# Changing a nanobody against a Bacteroides DUF1810 protein

The nanobody covers a patch of helices and loops on its target, a DUF1810 family protein from Bacteroides. Tyrosines, a tryptophan, a histidine and a methionine line this surface, with charged residues nearby.

Target sequence: MKNYKQEVERFRKAQEKDWETVREELVDGHKYGHWIWYIFPQLKGFGYSYMSEYYGIDGREEALAYYADDYLRDHLIEATSLVLNHKDKDIREIMGSDIDALKLKSSMTLFWEVTRNPLFKEVLDSFYGGVMDMKTKGYL

Starting nanobody: QVQLQESGGGLVQAGGSLRLSCVASGRTSSLFPMVWFRQAPGKERKFVAAIFHGNENYAESVKGRFTISRDNAKNTVHLQMNSLKPEDTAVYYCHSEDDSLDAQYWGKGTQVTVSS

This is the structural model for those sequences.
Amino acid sequence: MKNYKQEVERFRKAQEKDWETVREELVDGHKYGHWIWYIFPQLKGFGYSYMSEYYGIDGREEALAYYADDYLRDHLIEATSLVLNHKDKDIREIMGSDIDALKLKSSMTLFWEVTRNPLFKEVLDSFYGGVMDMKTKGYL
Amino acid sequence: QVQLQESGGGLVQAGGSLRLSCVASGRTSSLFPMVWFRQAPGKERKFVAAIFHGNENYAESVKGRFTISRDNAKNTVHLQMNSLKPEDTAVYYCHSEDDSLDAQYWGKGTQVTVSS
Repeated sequence: MKNYKQEVERFRKAQEKDWETVREELVDGHKYGHWIWYIFPQLKGFGYSYMSEYYGIDGREEALAYYADDYLRDHLIEATSLVLNHKDKDIREIMGSDIDALKLKSSMTLFWEVTRNPLFKEVLDSFYGGVMDMKTKGYL
Repeated sequence: QVQLQESGGGLVQAGGSLRLSCVASGRTSSLFPMVWFRQAPGKERKFVAAIFHGNENYAESVKGRFTISRDNAKNTVHLQMNSLKPEDTAVYYCHSEDDSLDAQYWGKGTQVTVSS
């Protein structure tokens, strides 16, 4: 187990370089770039890739540390709100693929379970019929 | 539909340097991270270094000695390995991903042998 306050710095580094582009794409309503892992993080251990492992959240404690960081929290909230501005679109269209739509579902499940901020639940309700990622739920 | 080919391995004395290259061909515009892994005999494959949009990451055992870099014009990634140690002896693999297809790509590897 590590100092999660320090560990979440990997997310800040990525966002400091990419946030402007991410925001522009989300305002437009379509993801083009490769940024899902560090904008909408999911739990570690569910992916088979370098990116999924490197940016995987190490359980409830790291998710709480992520959300406690003002920079990361404010960006997660803003990115989530921007997705909600496109309720007229299929989430797979917004996220650019079926796979990234599933990753968003996992991320929204994680942060709803950890924070109880209704914003994340609203994404699940609006785009996923209220269905959560049960692997994420079961792991927490 | 994507192929990765490593080169630049060989035999080198401890303290020496090598520069590995990985050339990507095929549908490379969908590849995002370029990653080096290595596998010593009888051991599991381990992460070495990664480069992706604005970020470079290194395993602790190679920080300060290895540098990853990317030449987008040539679809090539390099691993500059300095101050080599016998513990760096391994087959070095180039790896990349296309997350929209849930696809992973691996090269065939290049042998690096560091003699004492």

All structures and shifts in binding described here are computed, and none is measured. Residues are numbered sequentially along each chain, not by an antibody scheme. Each candidate changes the nanobody in the running best, which is replaced only by a candidate that scores above it.

## Phe52 to Leu, Asp102 to Gly

Phe52 in CDR2 rests against the target's Tyr50, Met51 and Tyr55, and Asp102 in CDR3 against its Ile99. What happens when they become Leu and Gly?

Prediction: The candidate underperforms the starting design in silico. It yields no reliable pose, so its contacts cannot be read and neither change can be singled out.

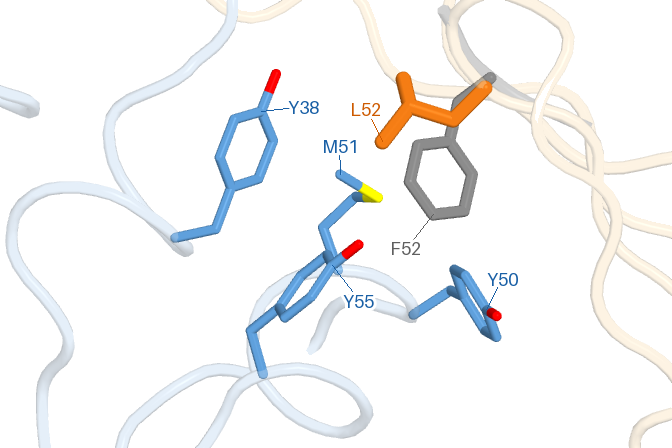
Phe52 to Leu, overlaid on the earlier pose, with the old side chain gray, the new one orange and target Tyr38, Tyr50, Met51 and Tyr55 blue. Here and below, any dashes link polar atoms that lie close in one sampled model; a bond that most other predictions lack is treated as absent in the text.

## His53 to Gly, Ser100 to Arg

His53 in CDR2 hydrogen-bonds to target Asp18, while Ser100 in CDR3 grazes target Ser97 and Ile99. How do Gly53 and Arg100 compare?

Prediction: The modelled interaction gets stronger, and both changes are carried forward. Gly53 nearly loses touch with Asp18, but Arg100 hydrogen-bonds to the target backbone at Tyr32 and Gly96. These bonds may outweigh both that loss and the like charge of target Lys31 nearby.

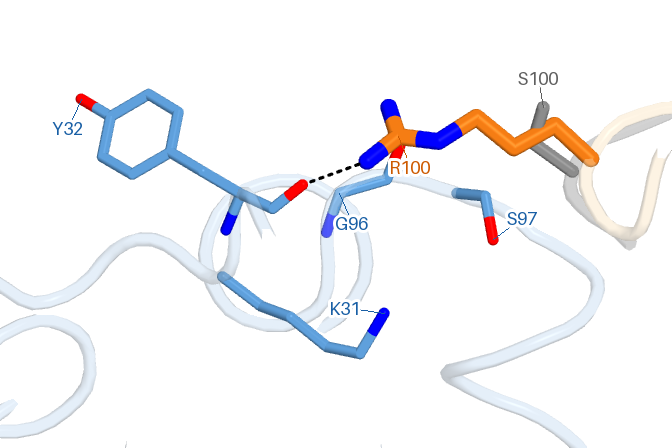
Ser100 to Arg beside target Lys31, Tyr32, Gly96 and Ser97.

## Phe32 to Asn, Gly54 to Ile

Phe32 in CDR1 lies against target His34 and Trp37, and Gly54 in CDR2 brushes target Lys17. What do Asn32 and Ile54 bring?

Prediction: The pair is expected to hurt. Ile54 meets Lys17, but Asn32 retains only His34, and the binder's Phe52 trades target Tyr50 for Tyr38. Losing an aromatic partner for Trp37 is a plausible cost.

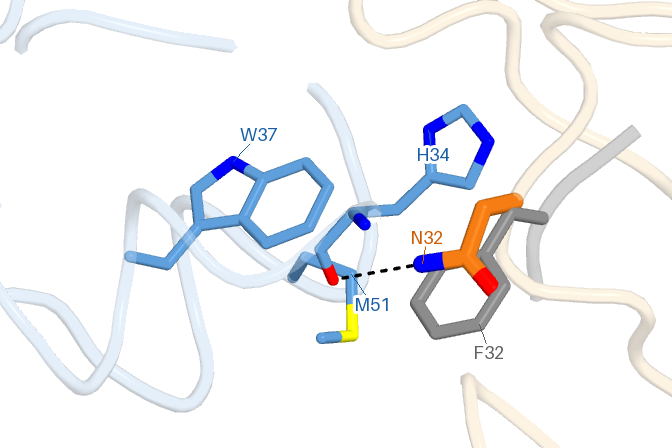
Phe32 to Asn with target His34, Trp37 and Met51.

## Asn57 to Ala, Arg100 to Asn

Asn57 in CDR2 hydrogen-bonds to target Tyr50 and leans on Tyr54; Arg100 bonds to the target backbone. What if they become Ala and Asn?

Prediction: This is a poorer predicted binder. Both shorter side chains only skim the target, and the hydrogen bonds at both positions disappear. The binder's Phe52 also leaves target Tyr50, and added contacts from its Phe37 and Asp99 apparently do not compensate.

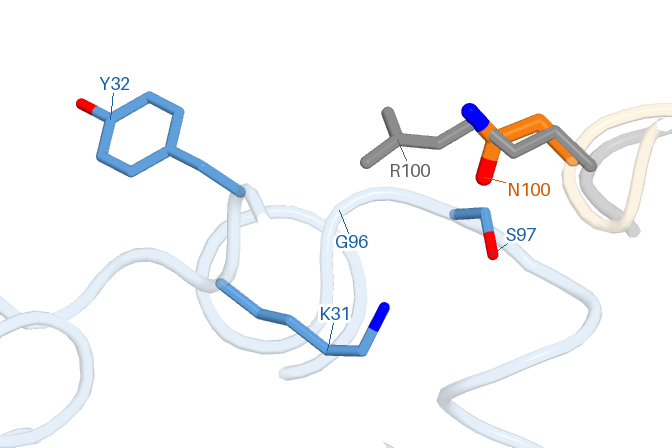
Arg100 to Asn near target Lys31, Tyr32, Gly96 and Ser97.

## Asn55 to Trp, Leu101 to Phe

Asn55 in CDR2 lightly touches target Lys13, Ala14 and Lys17, as Leu101 in CDR3 does target Ile99. How do Trp55 and Phe101 fare?

Prediction: The candidate scores far below the running best. Trp55 settles against Ala14 and Lys17, and Phe101 stays marginal. These contacts do not explain the drop, though either ring may be too bulky.

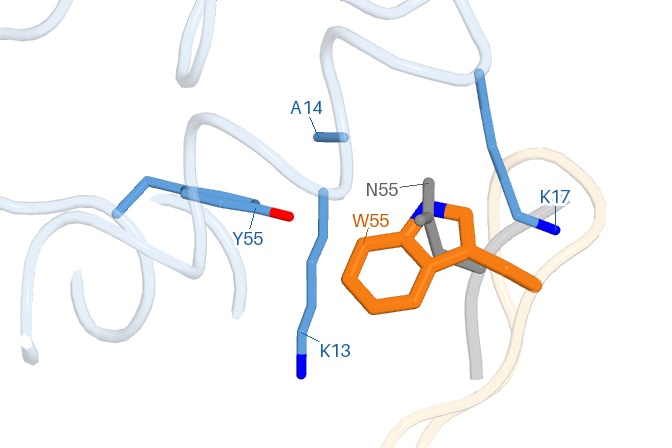
Asn55 to Trp with target Lys13, Ala14, Lys17 and Tyr55.

## Pro33 to Val

Pro33 in CDR1 sits against target Met51. What does valine do in its place?

Prediction: The change is expected to help, and Val33 joins the running best. It keeps Met51 and adds target Tyr50. As the only change, it earns the credit, probably because its branched nonpolar side chain fits against both residues.

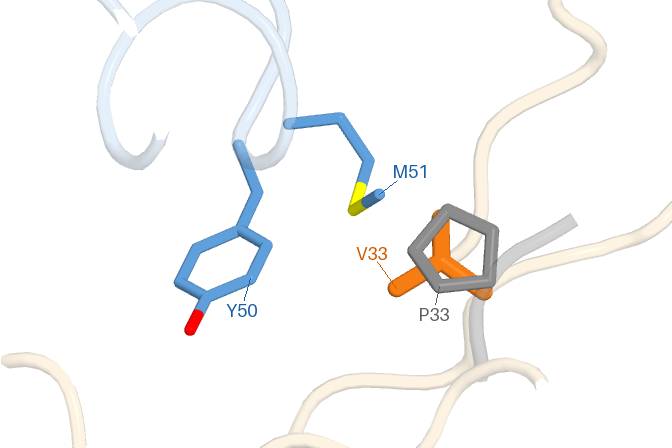
Pro33 to Val beside target Tyr50 and Met51.

## Asp99 to Asn, Leu101 to Met

Asp99 in CDR3 hydrogen-bonds to target His34 and contacts Trp37, while Leu101 grazes target Ile99. What follows from Asn99 and Met101?

Prediction: The modelled interaction gets weaker. Asn99 keeps Trp37 but loses His34, and Met101 has no lasting contact. Although the backbone of binder Glu56 gains a bond to target Lys13, the result suggests that the histidine prefers a carboxylate partner.

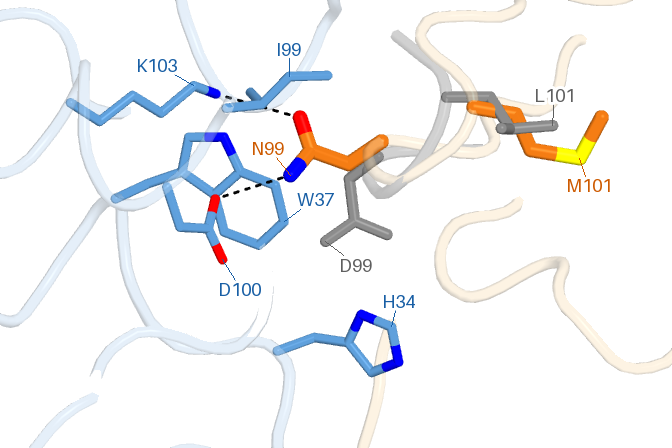
Asp99 to Asn and Leu101 to Met with target His34, Trp37, Ile99, Asp100 and Lys103.

## Phe52 to Glu, Asn57 to Ile

Phe52 contacts target Tyr50, Met51 and Tyr55, and Asn57 contacts target Tyr50 and Tyr54. How does the design respond to Glu52 and Ile57?

Prediction: It underperforms by a wide margin in silico. Glu52 keeps Met51 and hydrogen-bonds to Tyr55, and Ile57 keeps Tyr54, but both lose Tyr50. Placing a charge among largely nonpolar side chains is probably costly.

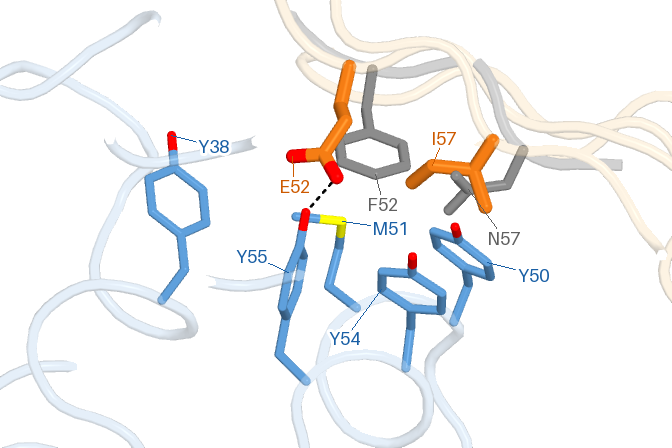
Phe52 to Glu and Asn57 to Ile among target Tyr38, Tyr50, Met51, Tyr54 and Tyr55.

## Asp99 to Phe, Leu101 to Tyr

Asp99 engages target His34 and Trp37, and Leu101 just reaches target Ile99. What is the effect of Phe99 and Tyr101?

Prediction: The result is a much poorer predicted binder. Phe99 lies against target Trp37 and Met51, while Tyr101 finds no steady partner. The His34 bond is gone again, and new bonds from binder Glu56 and Asn57 to target Lys13 seem not to replace it.

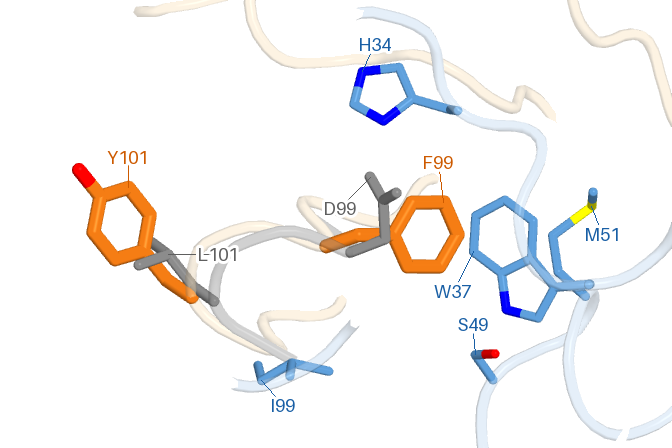
Asp99 to Phe and Leu101 to Tyr with target His34, Trp37, Ser49, Met51 and Ile99.

## Asn57 to Lys, Gln104 to Asp

Asn57 bonds to target Tyr50 and touches Tyr54, and Gln104 in CDR3 skims target Tyr48 and Ser49. What comes of Lys57 and Asp104?

Prediction: Together they are expected to hurt badly. No dependable pose emerges, so contacts offer no explanation. Either new charge could be unwelcome beside the tyrosines.

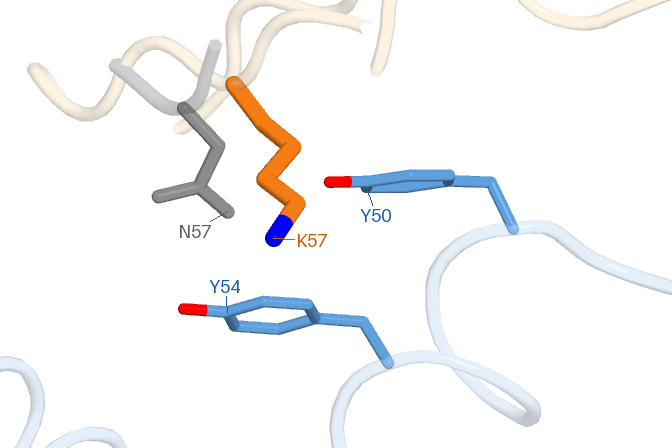
Asn57 to Lys near target Tyr50 and Tyr54.

## Asn55 to Leu, Gln104 to Leu

Asn55 now rests on target Lys17, and Gln104 still skims target Tyr48 and Ser49. What does leucine do at both positions?

Prediction: The candidate scores far above the running best and replaces it. Leu55 covers target Ala14 and Lys17, and Leu104 sits against Tyr48 and Ser49. Binder Phe52 also reaches target Tyr54, and binder Glu97 bonds to the backbone of target Met51, though binder Gly54 loses a backbone bond to Lys17. Snug nonpolar packing probably drives the gain, but each leucine's share is unknown.

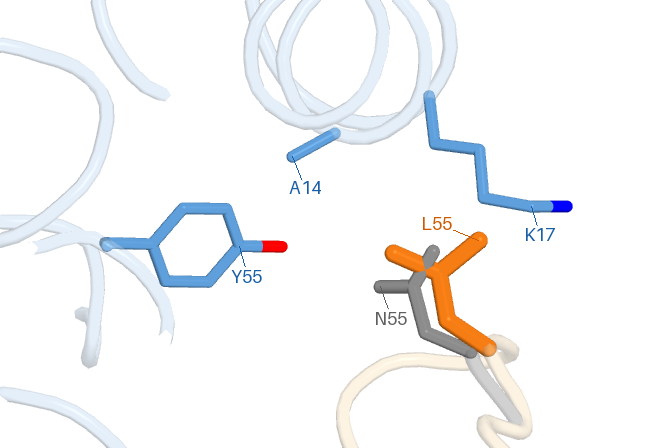
Asn55 to Leu with target Ala14, Lys17 and Tyr55.

## Phe32 to Tyr, Asn57 to Phe

Phe32 contacts target His34, Trp37 and Met51, and Asn57 contacts target Tyr50 and Tyr54. How do Tyr32 and Phe57 perform?

Prediction: The modelled interaction gets much weaker. Tyr32 preserves the old contacts, whereas Phe57 keeps Tyr54 and loses the bond to Tyr50. That makes the ring at 57 the likelier cause.

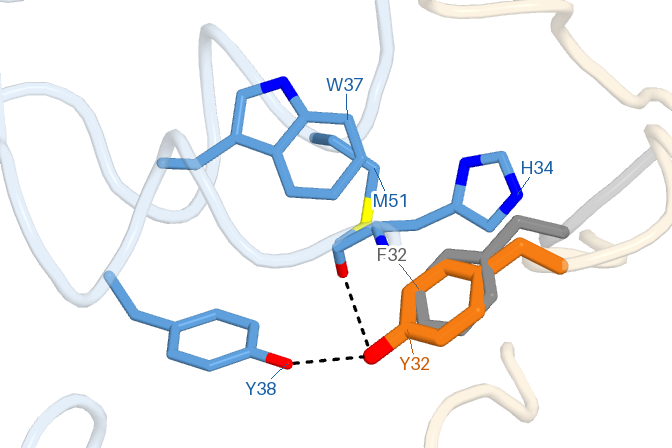
Phe32 to Tyr beside target His34, Trp37, Tyr38 and Met51.

## Asn57 to Asp, Leu101 to Ile

Asn57 bonds to target Tyr50 and leans on Tyr54, while Leu101 brushes target Ile99. What do Asp57 and Ile101 do?

Prediction: The candidate scores about level with the running best, which stays. Asp57 reproduces the contacts of asparagine, and Ile101 remains peripheral. Similar size and shape probably account for the tie.

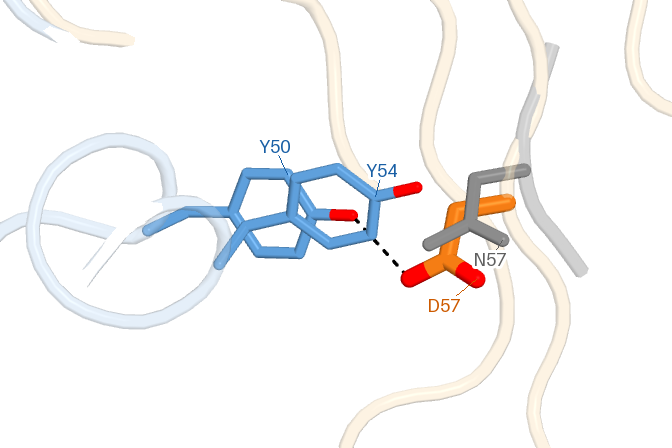
Asn57 to Asp with target Tyr50 and Tyr54.

## Phe52 to Asn, Leu104 to Ser

Phe52 touches target Tyr50, Met51, Tyr54 and Tyr55, and Leu104 covers target Tyr48 and Ser49. What if they become Asn and Ser?

Prediction: This makes a far poorer predicted binder. Asn52 only grazes target His34, Tyr38 and Met51, Ser104 holds no steady contact, and binder Asp102 leaves target Ile99. Small polar side chains appear unable to replace the lost nonpolar packing.

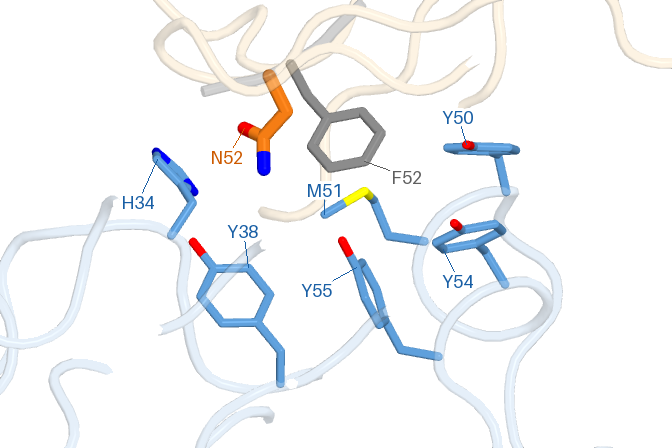
Phe52 to Asn among target His34, Tyr38, Tyr50, Met51, Tyr54 and Tyr55.

## Phe52 to Tyr, Asn57 to Val

Phe52 and Asn57 both contact target Tyr50 and Tyr54, and Phe52 also meets Met51 and Tyr55. How do Tyr52 and Val57 compare?

Prediction: The modelled interaction is essentially unchanged, and neither change is kept. Tyr52 retains Met51 and Tyr55 and hydrogen-bonds to the latter, while Val57 keeps only Tyr54. The bond from 57 to Tyr50 thus seems dispensable here, perhaps because valine is compact or the new bond compensates.

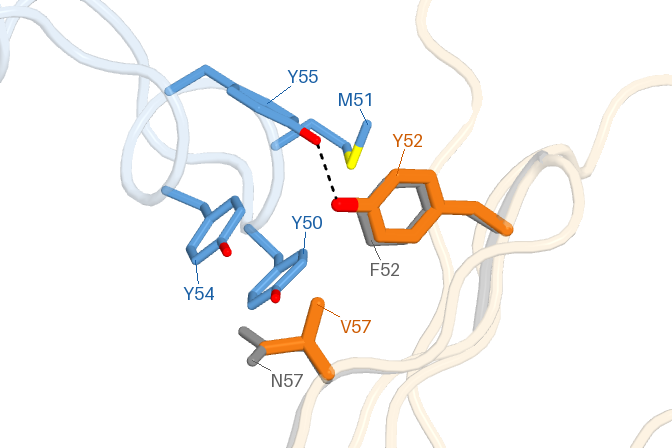
Phe52 to Tyr and Asn57 to Val with target Tyr50, Met51, Tyr54 and Tyr55.

## Ala50 to Val

The binder's Ala50, in CDR2, lies against the target's Tyr50. What does valine do here?

Prediction: This single change is expected to hurt a great deal. Val50 still touches the tyrosine, but binder Val33 and Phe52 lose it, and binder Phe32 loses target Met51. Despite a new bond from binder Asn57 to target Tyr54, the extra bulk seems to wedge the surfaces apart.

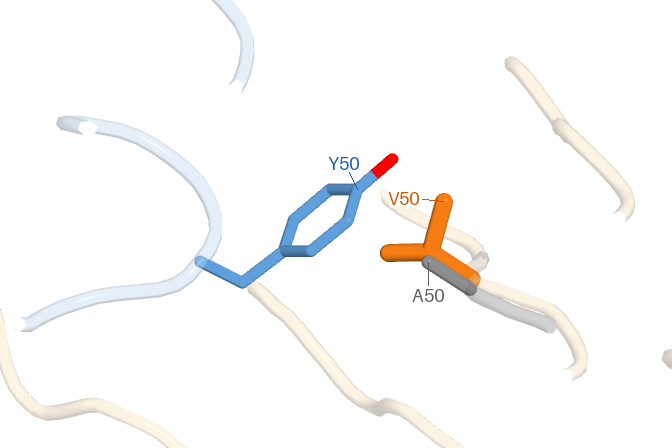
Ala50 to Val against target Tyr50.

## Phe32 to Tyr, Phe52 to Tyr

Phe32 lies against target His34, Trp37 and Met51, and Phe52 against target Tyr50, Met51, Tyr54 and Tyr55. What does a hydroxyl on each ring do?

Prediction: The candidate performs about equally in silico, so both phenylalanines stay. Tyr32 bonds to target Tyr38 but loses Met51; Tyr52 bonds to target Tyr55 but loses Tyr50 and Tyr54. New hydrogen bonds may roughly offset lost packing.

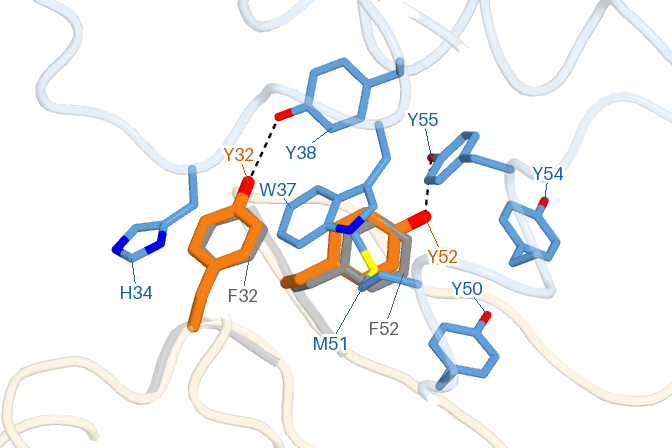
Phe32 to Tyr and Phe52 to Tyr with target His34, Trp37, Tyr38, Tyr50, Met51, Tyr54 and Tyr55.

## Asn57 to Tyr

Asn57 hydrogen-bonds to target Tyr50 and rests on Tyr54. How does tyrosine fare in this spot?

Prediction: It scores far below the running best. Tyr57 touches Tyr54 but makes no bond to Tyr50, and binder Phe52 loses Tyr54. Since valine also lacks that bond yet ties when paired with Tyr52, crowding is the likelier reason.

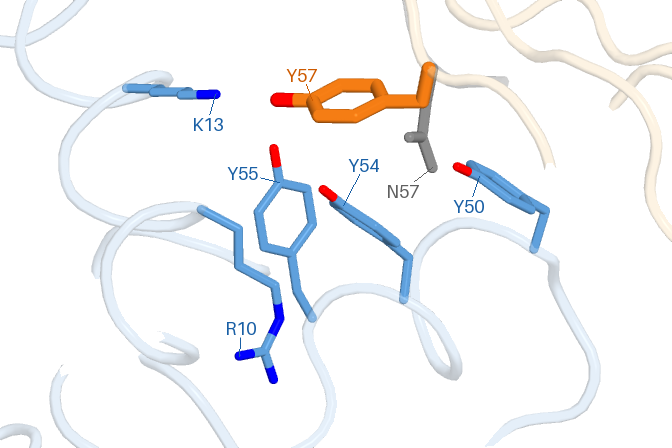
Asn57 to Tyr near target Arg10, Lys13, Tyr50, Tyr54 and Tyr55.

## The best design

The overall best carries Pro33 to Val, His53 to Gly, Asn55 to Leu, Ser100 to Arg and Gln104 to Leu. It is a far better predicted binder than the start, with a confidently modelled interface.

Final nanobody: QVQLQESGGGLVQAGGSLRLSCVASGRTSSLFVMVWFRQAPGKERKFVAAIFGGLENYAESVKGRFTISRDNAKNTVHLQMNSLKPEDTAVYYCHSEDDRLDALYWGKGTQVTVSS

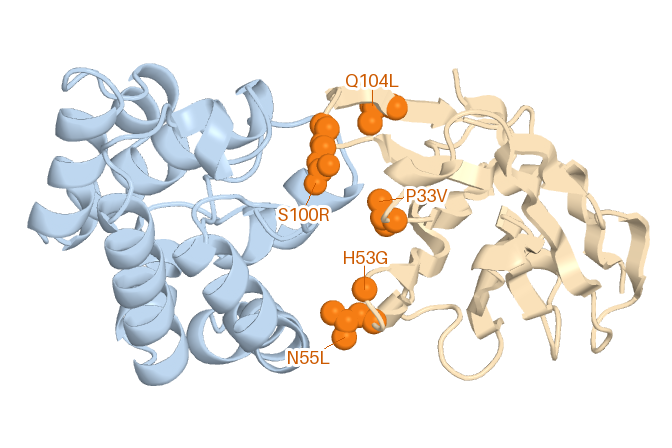
The whole final complex, with the target pale blue, the binder pale orange and side chains that differ from the start as orange spheres.

## What this target wants from a binder

The predictions favor close nonpolar packing around target Tyr50 and Met51, supplied by the binder's Phe32, Val33, Val35, Phe47, Ala50 and Phe52. Valine improves on proline at binder position 33, while 50 does best staying small. Positions 32 and 52 favor aromatic rings, with tyrosine about as good as phenylalanine. At the edges, leucines at 55 and 104 together suit the target's Ala14 and Lys17, and its Tyr48 and Ser49.

The favored polar contacts come mainly from CDR3. Binder Glu97, never varied, bonds to target Ser49 and the backbone of Tyr50 and Met51. Binder Asp99 bonds to target His34, and binder Arg100 to the backbone of target Tyr32. In CDR2, position 57 favors a compact residue such as Asn or Asp, or Val alongside Tyr52.

The clearest things to avoid in these models are added bulk at binder position 50 and a ring at 57. Paired changes also argue, less directly, against non-aromatic residues at 32 or 52, replacing Asp99 or Arg100, tryptophan at 55, lysine at 57, rings at 101, and serine or aspartate at 104.